The surface covered by the binder was a largely hydrophobic face of β-sheet, with a helix along one edge, on a DUF503 domain-containing protein from Candidatus Glassbacteria. All structures and binding effects here were a model's predictions, plausible but never measured.

Target sequence: MVIGVCTFDLYLAGIHSLKAKRGVLKRLKARIISKFNVSVAEVGAQDSWQRSRLAVAVVSNEQRFANQVLSKVSELVVSNGEVALIDQEMTFF

Starting minibinder, 94 residues: GKEVELILKQNEQLLKILEVLMRRFGKSDDEFKRAYRRKKDEVREYRSRFDSSSDSDDDDDDDDDDFFDELDDFLRRFFTQLFRFLRRYKRASS

Predicted complex (target, then binder):
Amino acid sequence: MVIGVCTFDLYLAGIHSLKAKRGVLKRLKARIISKFNVSVAEVGAQDSWQRSRLAVAVVSNEQRFANQVLSKVSELVVSNGEVALIDQEMTFF
Amino acid sequence: GKEVELILKQNEQLLKILEVLMRRFGKSDDEFKRAYRRKKDEVREYRSRFDSSSDSDDDDDDDDDDFFDELDDFLRRFFTQLFRFLRRYKRASS
């Protein structure tokens, strides 16, 4: 079994409340989990309305498959339009 | 509903990840072993609660929203705890 984890440091331009941030993140997370068998949660920057750190995790028998899934998640995040990707880190265990 | 089921599936995947970590790194970590056993029981209980409540054709949306919020909060806390363990073992494995 291989564990793949990708963290996304996000900037949410034009967000002026925690409520608006939650809405943006809820839509992004819903889109991710609707397309991929992954787990998603905000793991940092919960107190900031313009920043978020999301973590996405996948478990697979094949590292190649886990890498492909996380790469497609990254493409979805970049194309979202409501967030800007500051940094990402992909790790396998 | 469907939203709740998706969160349950995420919880179950995180439990599988935690099991893998326990097998590789958790033999001498009592905090980790206790966390694994507790999360295993909690994940199974949430699945059981969902399965038994889904047999009812209950139109009360407030109950579904409350359960969803409870599961969402649990998922966030579970993933955050798991992430701390992953970082610890990343250092040990490099």

Binder helix 1 ran from target Ile33, past Ser39, to Ile3 and Met1. Binder helix 3 lay across the sheet from target Ala41 to Phe93. Each variant was made from the best design so far, called the baseline, and compared with it. All edits were to the binder.

The predicted outcome for L14M with F79W, against the starting baseline, was a large loss. Binder Met14 touched target Ser39 as leucine had. In helix 3, Trp79 covered much the same patch as phenylalanine, trading target Val40 for Val43, while binder Gln13 lost its hydrogen bond to target Ser39. The larger ring may have disturbed helix 1, but neither edit was tested alone.

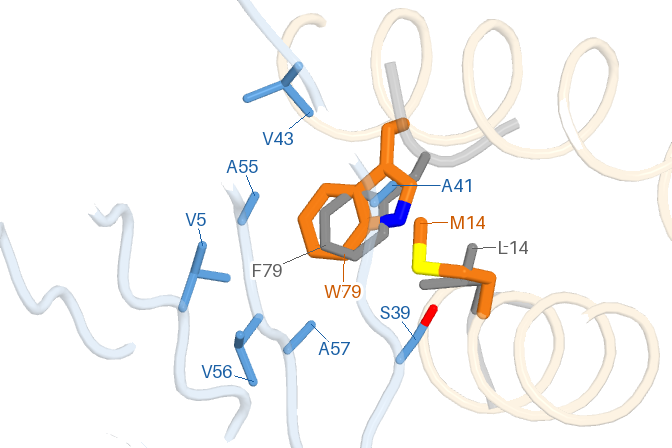
F79W and L14M near target Ser39, Ala41 and Val43, with old side chains in gray, new ones in orange and target residues in blue. Dashes in these pictures mark polar contacts in a single prediction; a bond that most other predictions lack is treated as absent in the text.

Given V20I and R76S, the binder was expected to bind better. Its Ile20 kept valine's contacts with target Met1 and Ile3, with a little more hydrophobic bulk. Binder Arg76 had only grazed target Ala41, whereas Ser76 hydrogen-bonded to the backbone of target Glu42. Binder Asp72 also gained a salt bridge to target Lys29, and binder Leu75 met target Ala41, suggesting that helix 3 sat more snugly. Both edits entered the baseline.

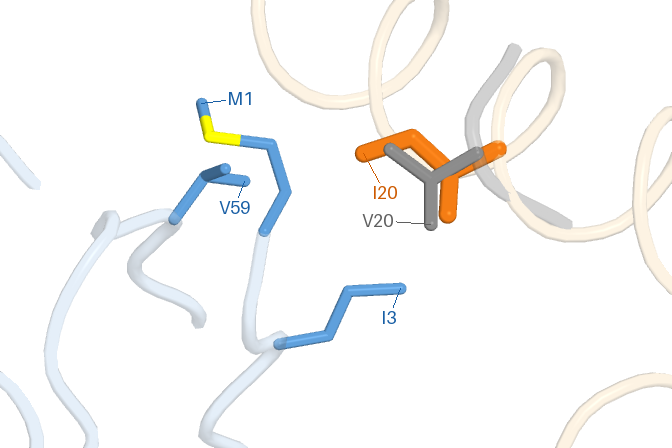
V20I beside target Met1, Ile3 and Val59.

For Q13V with R24Y, computed affinity showed a steep decline from the baseline. Binder Gln13 had hydrogen-bonded to target Ser39, and binder Arg24 to the backbone of target Met1 and Phe93. Valine has no polar side chain and tyrosine lacks arginine's multiple donors, so either edit could have mattered. The variant could not be placed reliably on the target.

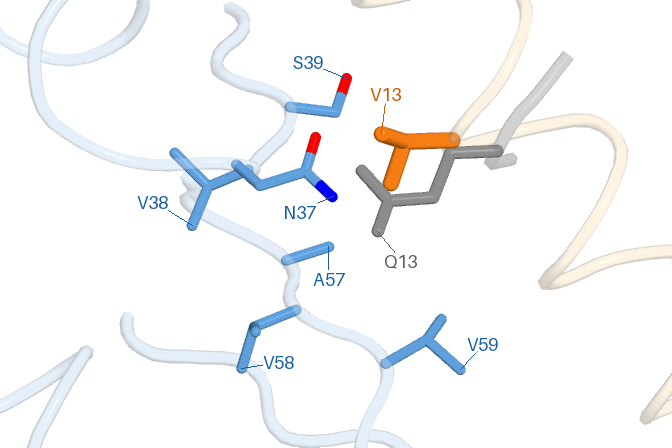
Q13V among target Asn37, Val38, Ser39 and Val59.

After Q10L, the modelled affinity was lower. Binder Leu10 kept the hydrogen bond from its own backbone to target Ser39 and added contact with target Ile33. However, it could not reproduce glutamine's bond to the backbone of target Val40. An amide can satisfy exposed backbone groups at a sheet's edge, which was apparently worth more than extra hydrophobic contact.

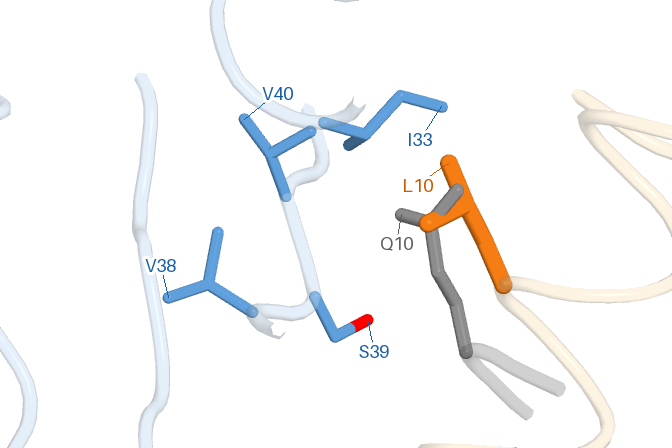
Q10L next to target Ile33, Ser39 and Val40.

Pairing R24Y with D72P brought a large predicted loss. The edits removed the arginine that bonded to both ends of the target chain and the aspartate paired with target Lys29. Proline also tends to disrupt helices and may have distorted helix 3, though there was no dependable bound structure to confirm this.

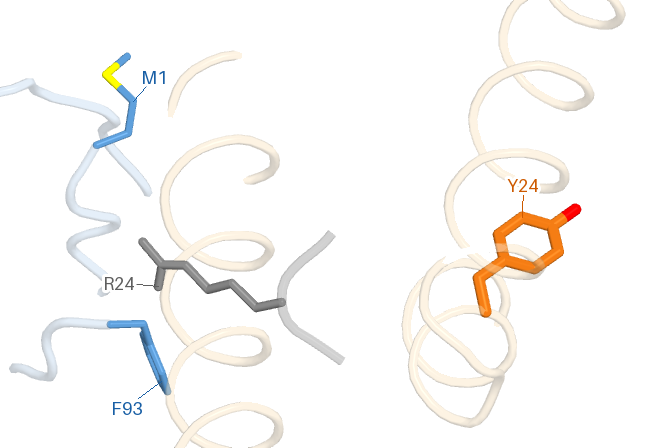
R24Y near target Met1 and Phe93, with the variant laid onto the earlier design's pose.

With F79N and Y89H, the binder was expected to bind far worse. Its Phe79 had spread over the middle of the sheet, including target Ala41, Val43, Ala55 and Ala57, and its Tyr89 had rested on target Phe93. Small, polar asparagine seemed a poor cover for that alanine-rich patch, but the variant's placement was uncertain and the histidine may also have contributed.

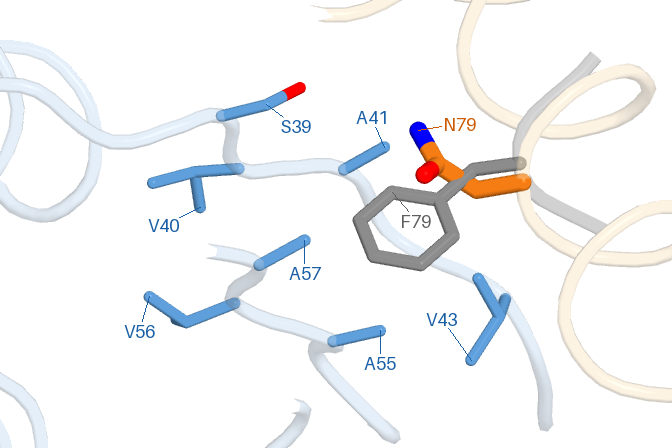
F79N over target Ala41, Val43, Ala55 and Ala57.

S76H with F79L registered a decline in computed affinity. Binder His76 preserved serine's hydrogen bond to the backbone of target Glu42. Binder Leu79 reached only target Val40, Ala41 and Ala55, giving up the ring's contacts with Val5, Ser39, Val43, Val56 and Ala57. That shrunken footprint seemed the likelier cause, although the edits were not separated.

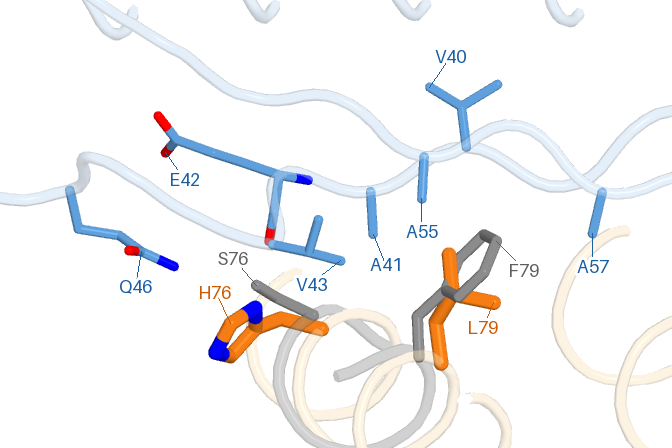
F79L and S76H with target Ala41, Glu42, Val43 and Ala55.

Following I17W and F83Y, predicted affinity was lower. Binder Trp17 left target Ile3 for Ser39, Ala57 and Val58 while still touching Val59, and binder Gln10 lost its hold on target Ser39. Binder Tyr83 kept target Val5 and Thr7 and added Phe93, and binder Arg87 formed a salt bridge with target Glu89. Crowding under helix 1 may have outweighed these additions along helix 3.

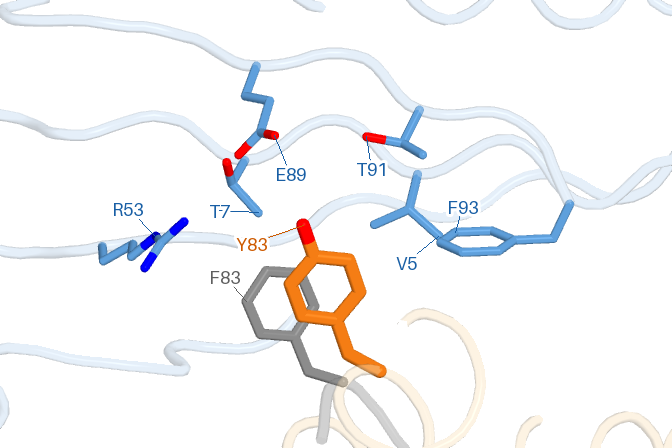
F83Y near target Val5, Thr7 and Phe93.

The modelled outcome for F83M, relative to the baseline, was a gain. Binder Phe83 had lain against target Val5 and Thr7, whereas methionine touched only Val5, so the contacts did not explain the result. A flexible side chain may simply have fitted this part of the sheet more easily than a rigid ring. F83M was carried forward.

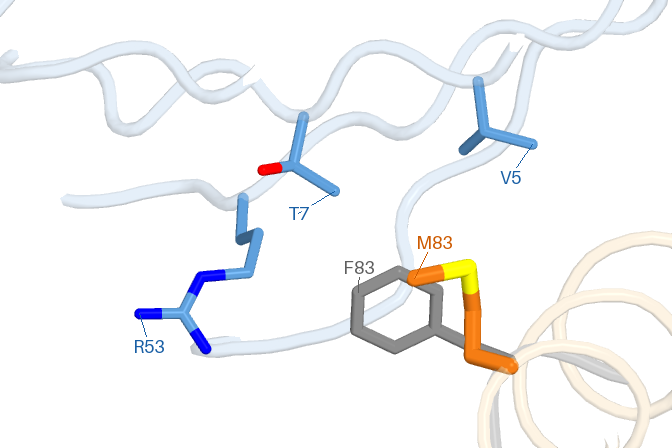
F83M beside target Val5, Thr7 and Arg53.

Given L75I and L86M, the binder was predicted to bind worse. Its Leu75 had sat against target Ala41, but isoleucine, which branches closer to the backbone, only brushed target Val40 and Ala41. Binder Met86 kept target Phe93 and added Val5, while binder Tyr89 slipped off Phe93. Looser packing at either site could have been responsible.

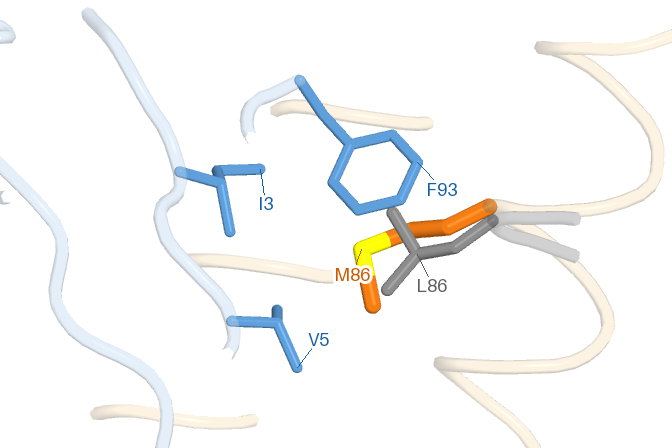
L86M with target Ile3, Val5 and Phe93.

For L75T with F79S, computed affinity fell far below the baseline. Both new side chains were small and polar and scarcely reached the sheet around target Ala41, where leucine and phenylalanine had made steady contact. In helix 1, Leu6 lost target Ile33 and Gln10 lost target Ser39. Stripping the hydrophobic centre appeared to loosen the neighbouring helix too.

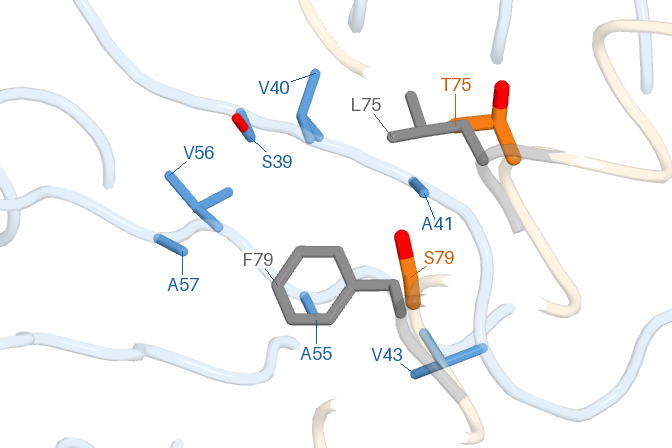
F79S and L75T over target Ala41, Val43 and Ala55.

After L14E and D72N, the expected affinity was much lower. Binder Leu14 had leaned on target Ser39, and glutamate may have brought a charge into a sheltered spot. Asparagine at binder position 72 removed the charge that had paired with target Lys29. No trustworthy arrangement of the complex emerged, so both explanations remained tentative.

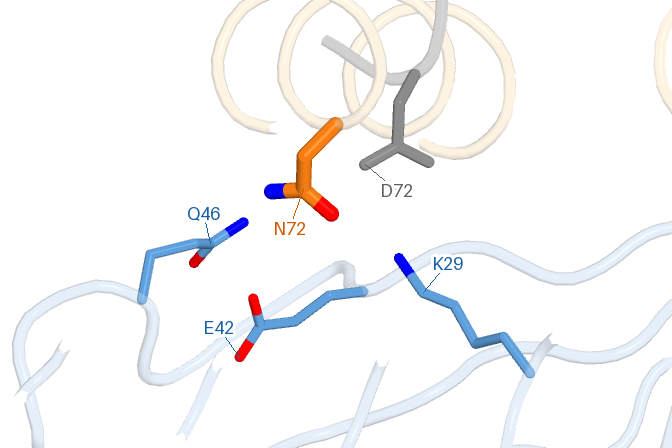
D72N near target Lys29, Glu42 and Gln46.

The predicted outcome for T80I was a wash. Binder Thr80 had skimmed target Glu42 and Val43, and isoleucine made firmer contact with Val43. Meanwhile, binder Met83 moved from target Val5 to Val43, so packing was perhaps redistributed more than increased. The baseline kept threonine.

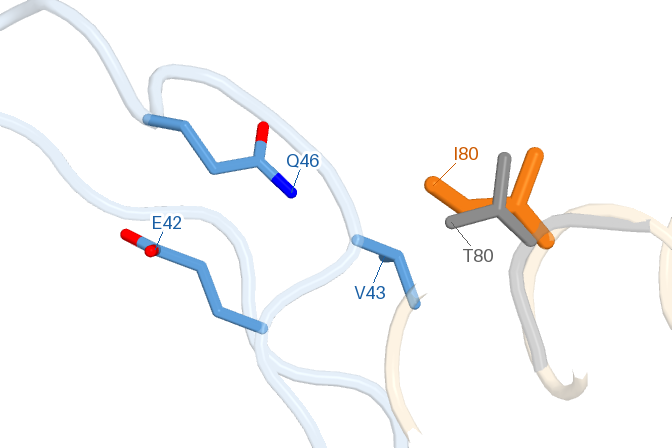
T80I beside target Glu42, Val43 and Gln46.

With F79W and T80S, the binder was expected to bind much more weakly. Its Trp79 retained phenylalanine's contacts and added a hydrogen bond to target Ser39, while its Ser80 made no lasting contact. Binder Gln10 and Gln13, however, both lost their hydrogen bonds to that target serine. Both Trp79 variants thus disturbed helix 1 at the same place, suggesting that the indole was too large, though each carried a second edit.

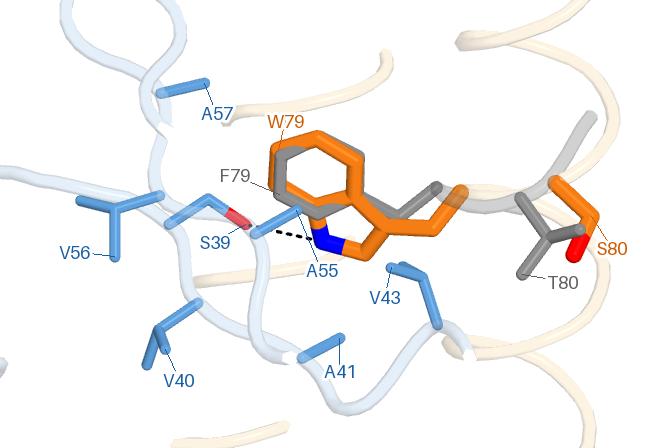
F79W and T80S with target Ser39, Ala41, Val43 and Ala57.

Q10V showed a decline in modelled affinity. Valine touched target Ile33 and Ser39 but made neither of the hydrogen bonds that binder Gln10 had formed with target Ser39 and Val40. Further along the helix, binder Leu14 and Ile20 lost their contacts as well. As with leucine, hydrophobic contact seemed a poor exchange for the amide.

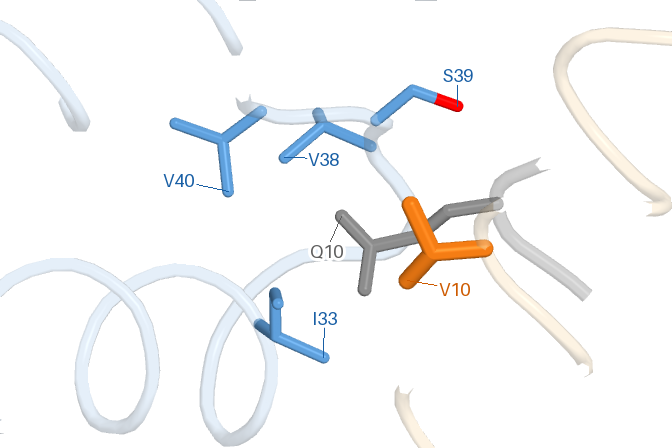
Q10V next to target Ile33, Ser39 and Val40.

After Q10W, predicted affinity was far lower. Tryptophan lay against Lys29 and Ile33 on the target's helix and kept its main-chain bond to target Ser39, but the bond to target Val40 was again missing. Binder Gln13 also lost target Ser39, and binder Leu75 lost target Ala41. The ring's bulk probably compounded the loss of the amide.

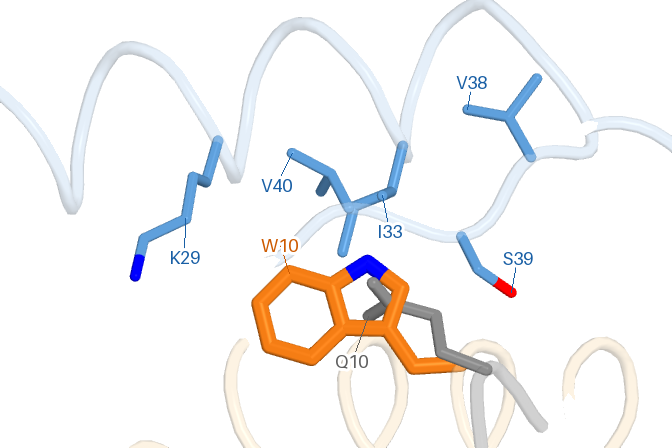
Q10W among target Lys29, Ile33, Ser39 and Val40.

Combining Q13I with Y89I gave a computed gain over the baseline. Binder Ile13 exchanged glutamine's hydrogen bond to target Ser39 for packing against target Asn37, Val38 and Ser39. Binder Ile89 touched target Phe93 as tyrosine had. The broader contact at position 13 may have helped, but neither edit was isolated, and the similar valine had fared badly there alongside R24Y. Both isoleucines joined the baseline.

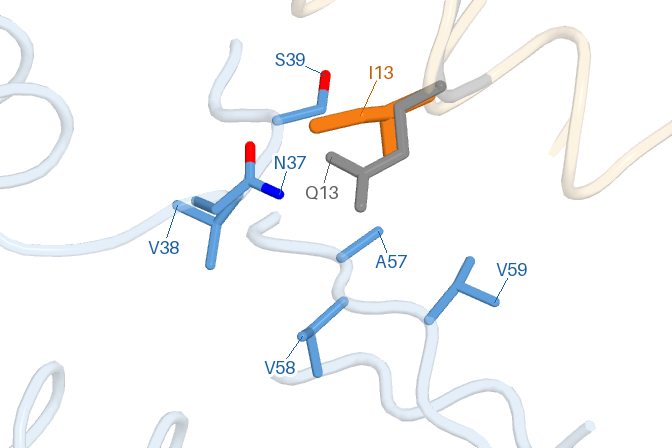
Q13I beside target Asn37, Val38 and Ser39.

Given I17F and L86F, the binder was predicted to bind far worse. Its Phe17 kept target Ile3 but traded Val59 for Val5 and Ala57, and its Phe86 reached target Thr91 as well as Phe93. These contacts did not account for so large a drop. As with the earlier tryptophan, a ring at binder position 17 may have been too bulky for the helix to seat well.

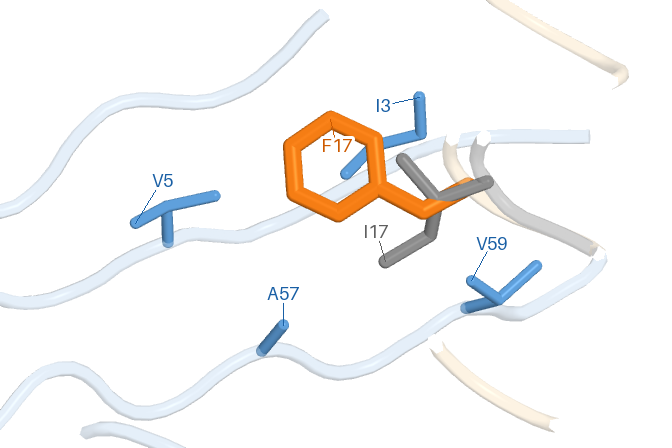
I17F over target Ile3, Val5, Ala57 and Val59.

For I13L with I17Q, modelled affinity declined sharply. Binder Leu13 held only target Val38, losing Asn37 and Ser39. Binder Gln17 left target Ile3 and hydrogen-bonded to target Ser39 and the backbone of Ala57. Binder Gln10 lost its contacts with that serine, and binder Leu6 came off target Ile33. The new bonds apparently did not repay the lost packing along helix 1.

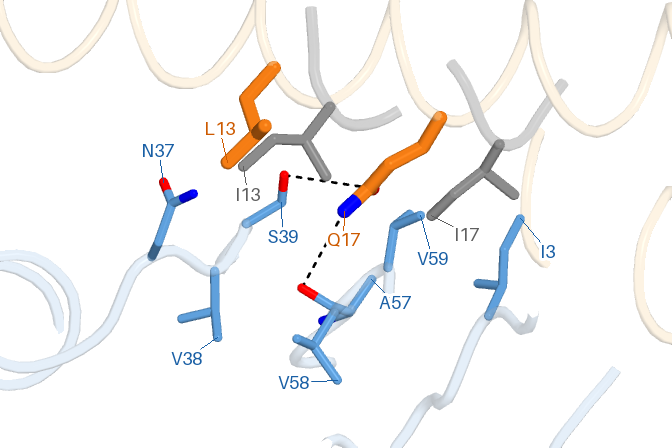
I17Q and I13L with target Ile3, Val38, Ser39 and Ala57.

The best design overall carried Q13I, V20I, R76S, F83M and Y89I. It was predicted to bind far better than the start, and its interface was modelled with confidence.

Final sequence: GKEVELILKQNEILLKILEILMRRFGKSDDEFKRAYRRKKDEVREYRSRFDSSSDSDDDDDDDDDDFFDELDDFLSRFFTQLMRFLRRIKRASS

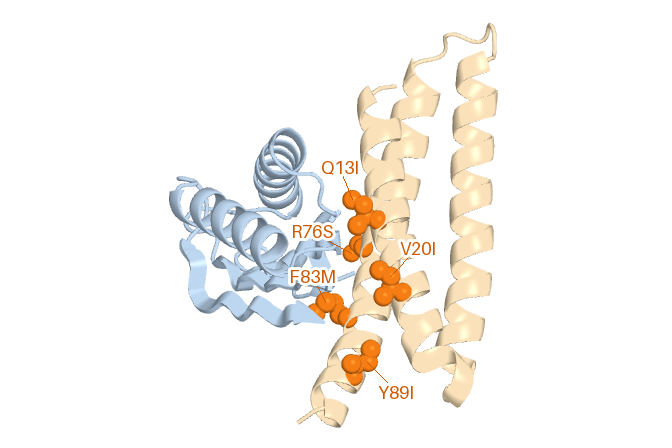
The whole final complex, with the target in pale blue, the binder in pale orange and side chains that differ from the start as orange spheres.

Taken together, the predictions favored closely fitted hydrophobic cover over the sheet, with polar anchors at its edges. The best-supported anchor was binder Gln10, bonded to the backbone of target Val40, since leucine, valine and tryptophan each did worse as single edits. At the centre, binder Phe79 suited the patch around target Ala41, Ala55 and Ala57. Every variant with a smaller, more polar or larger residue there lost ground, though always with a second edit.

Around these, the predictions favored methionine over phenylalanine at binder position 83. On evidence from paired edits, they also favored isoleucine at binder positions 13, 17, 20 and 89, and leucine at 14, 75 and 86. At the rim, the preferred design matched binder Ser76 with target Glu42 and Gln46, binder Asp72 with target Lys29, and binder Arg24 with the backbone of target Met1. The changes to avoid, as modelled, were aromatic rings at binder position 17, polar residues in the hydrophobic centre, and new contacts gained at the expense of the hydrogen bonds made by binder Gln10.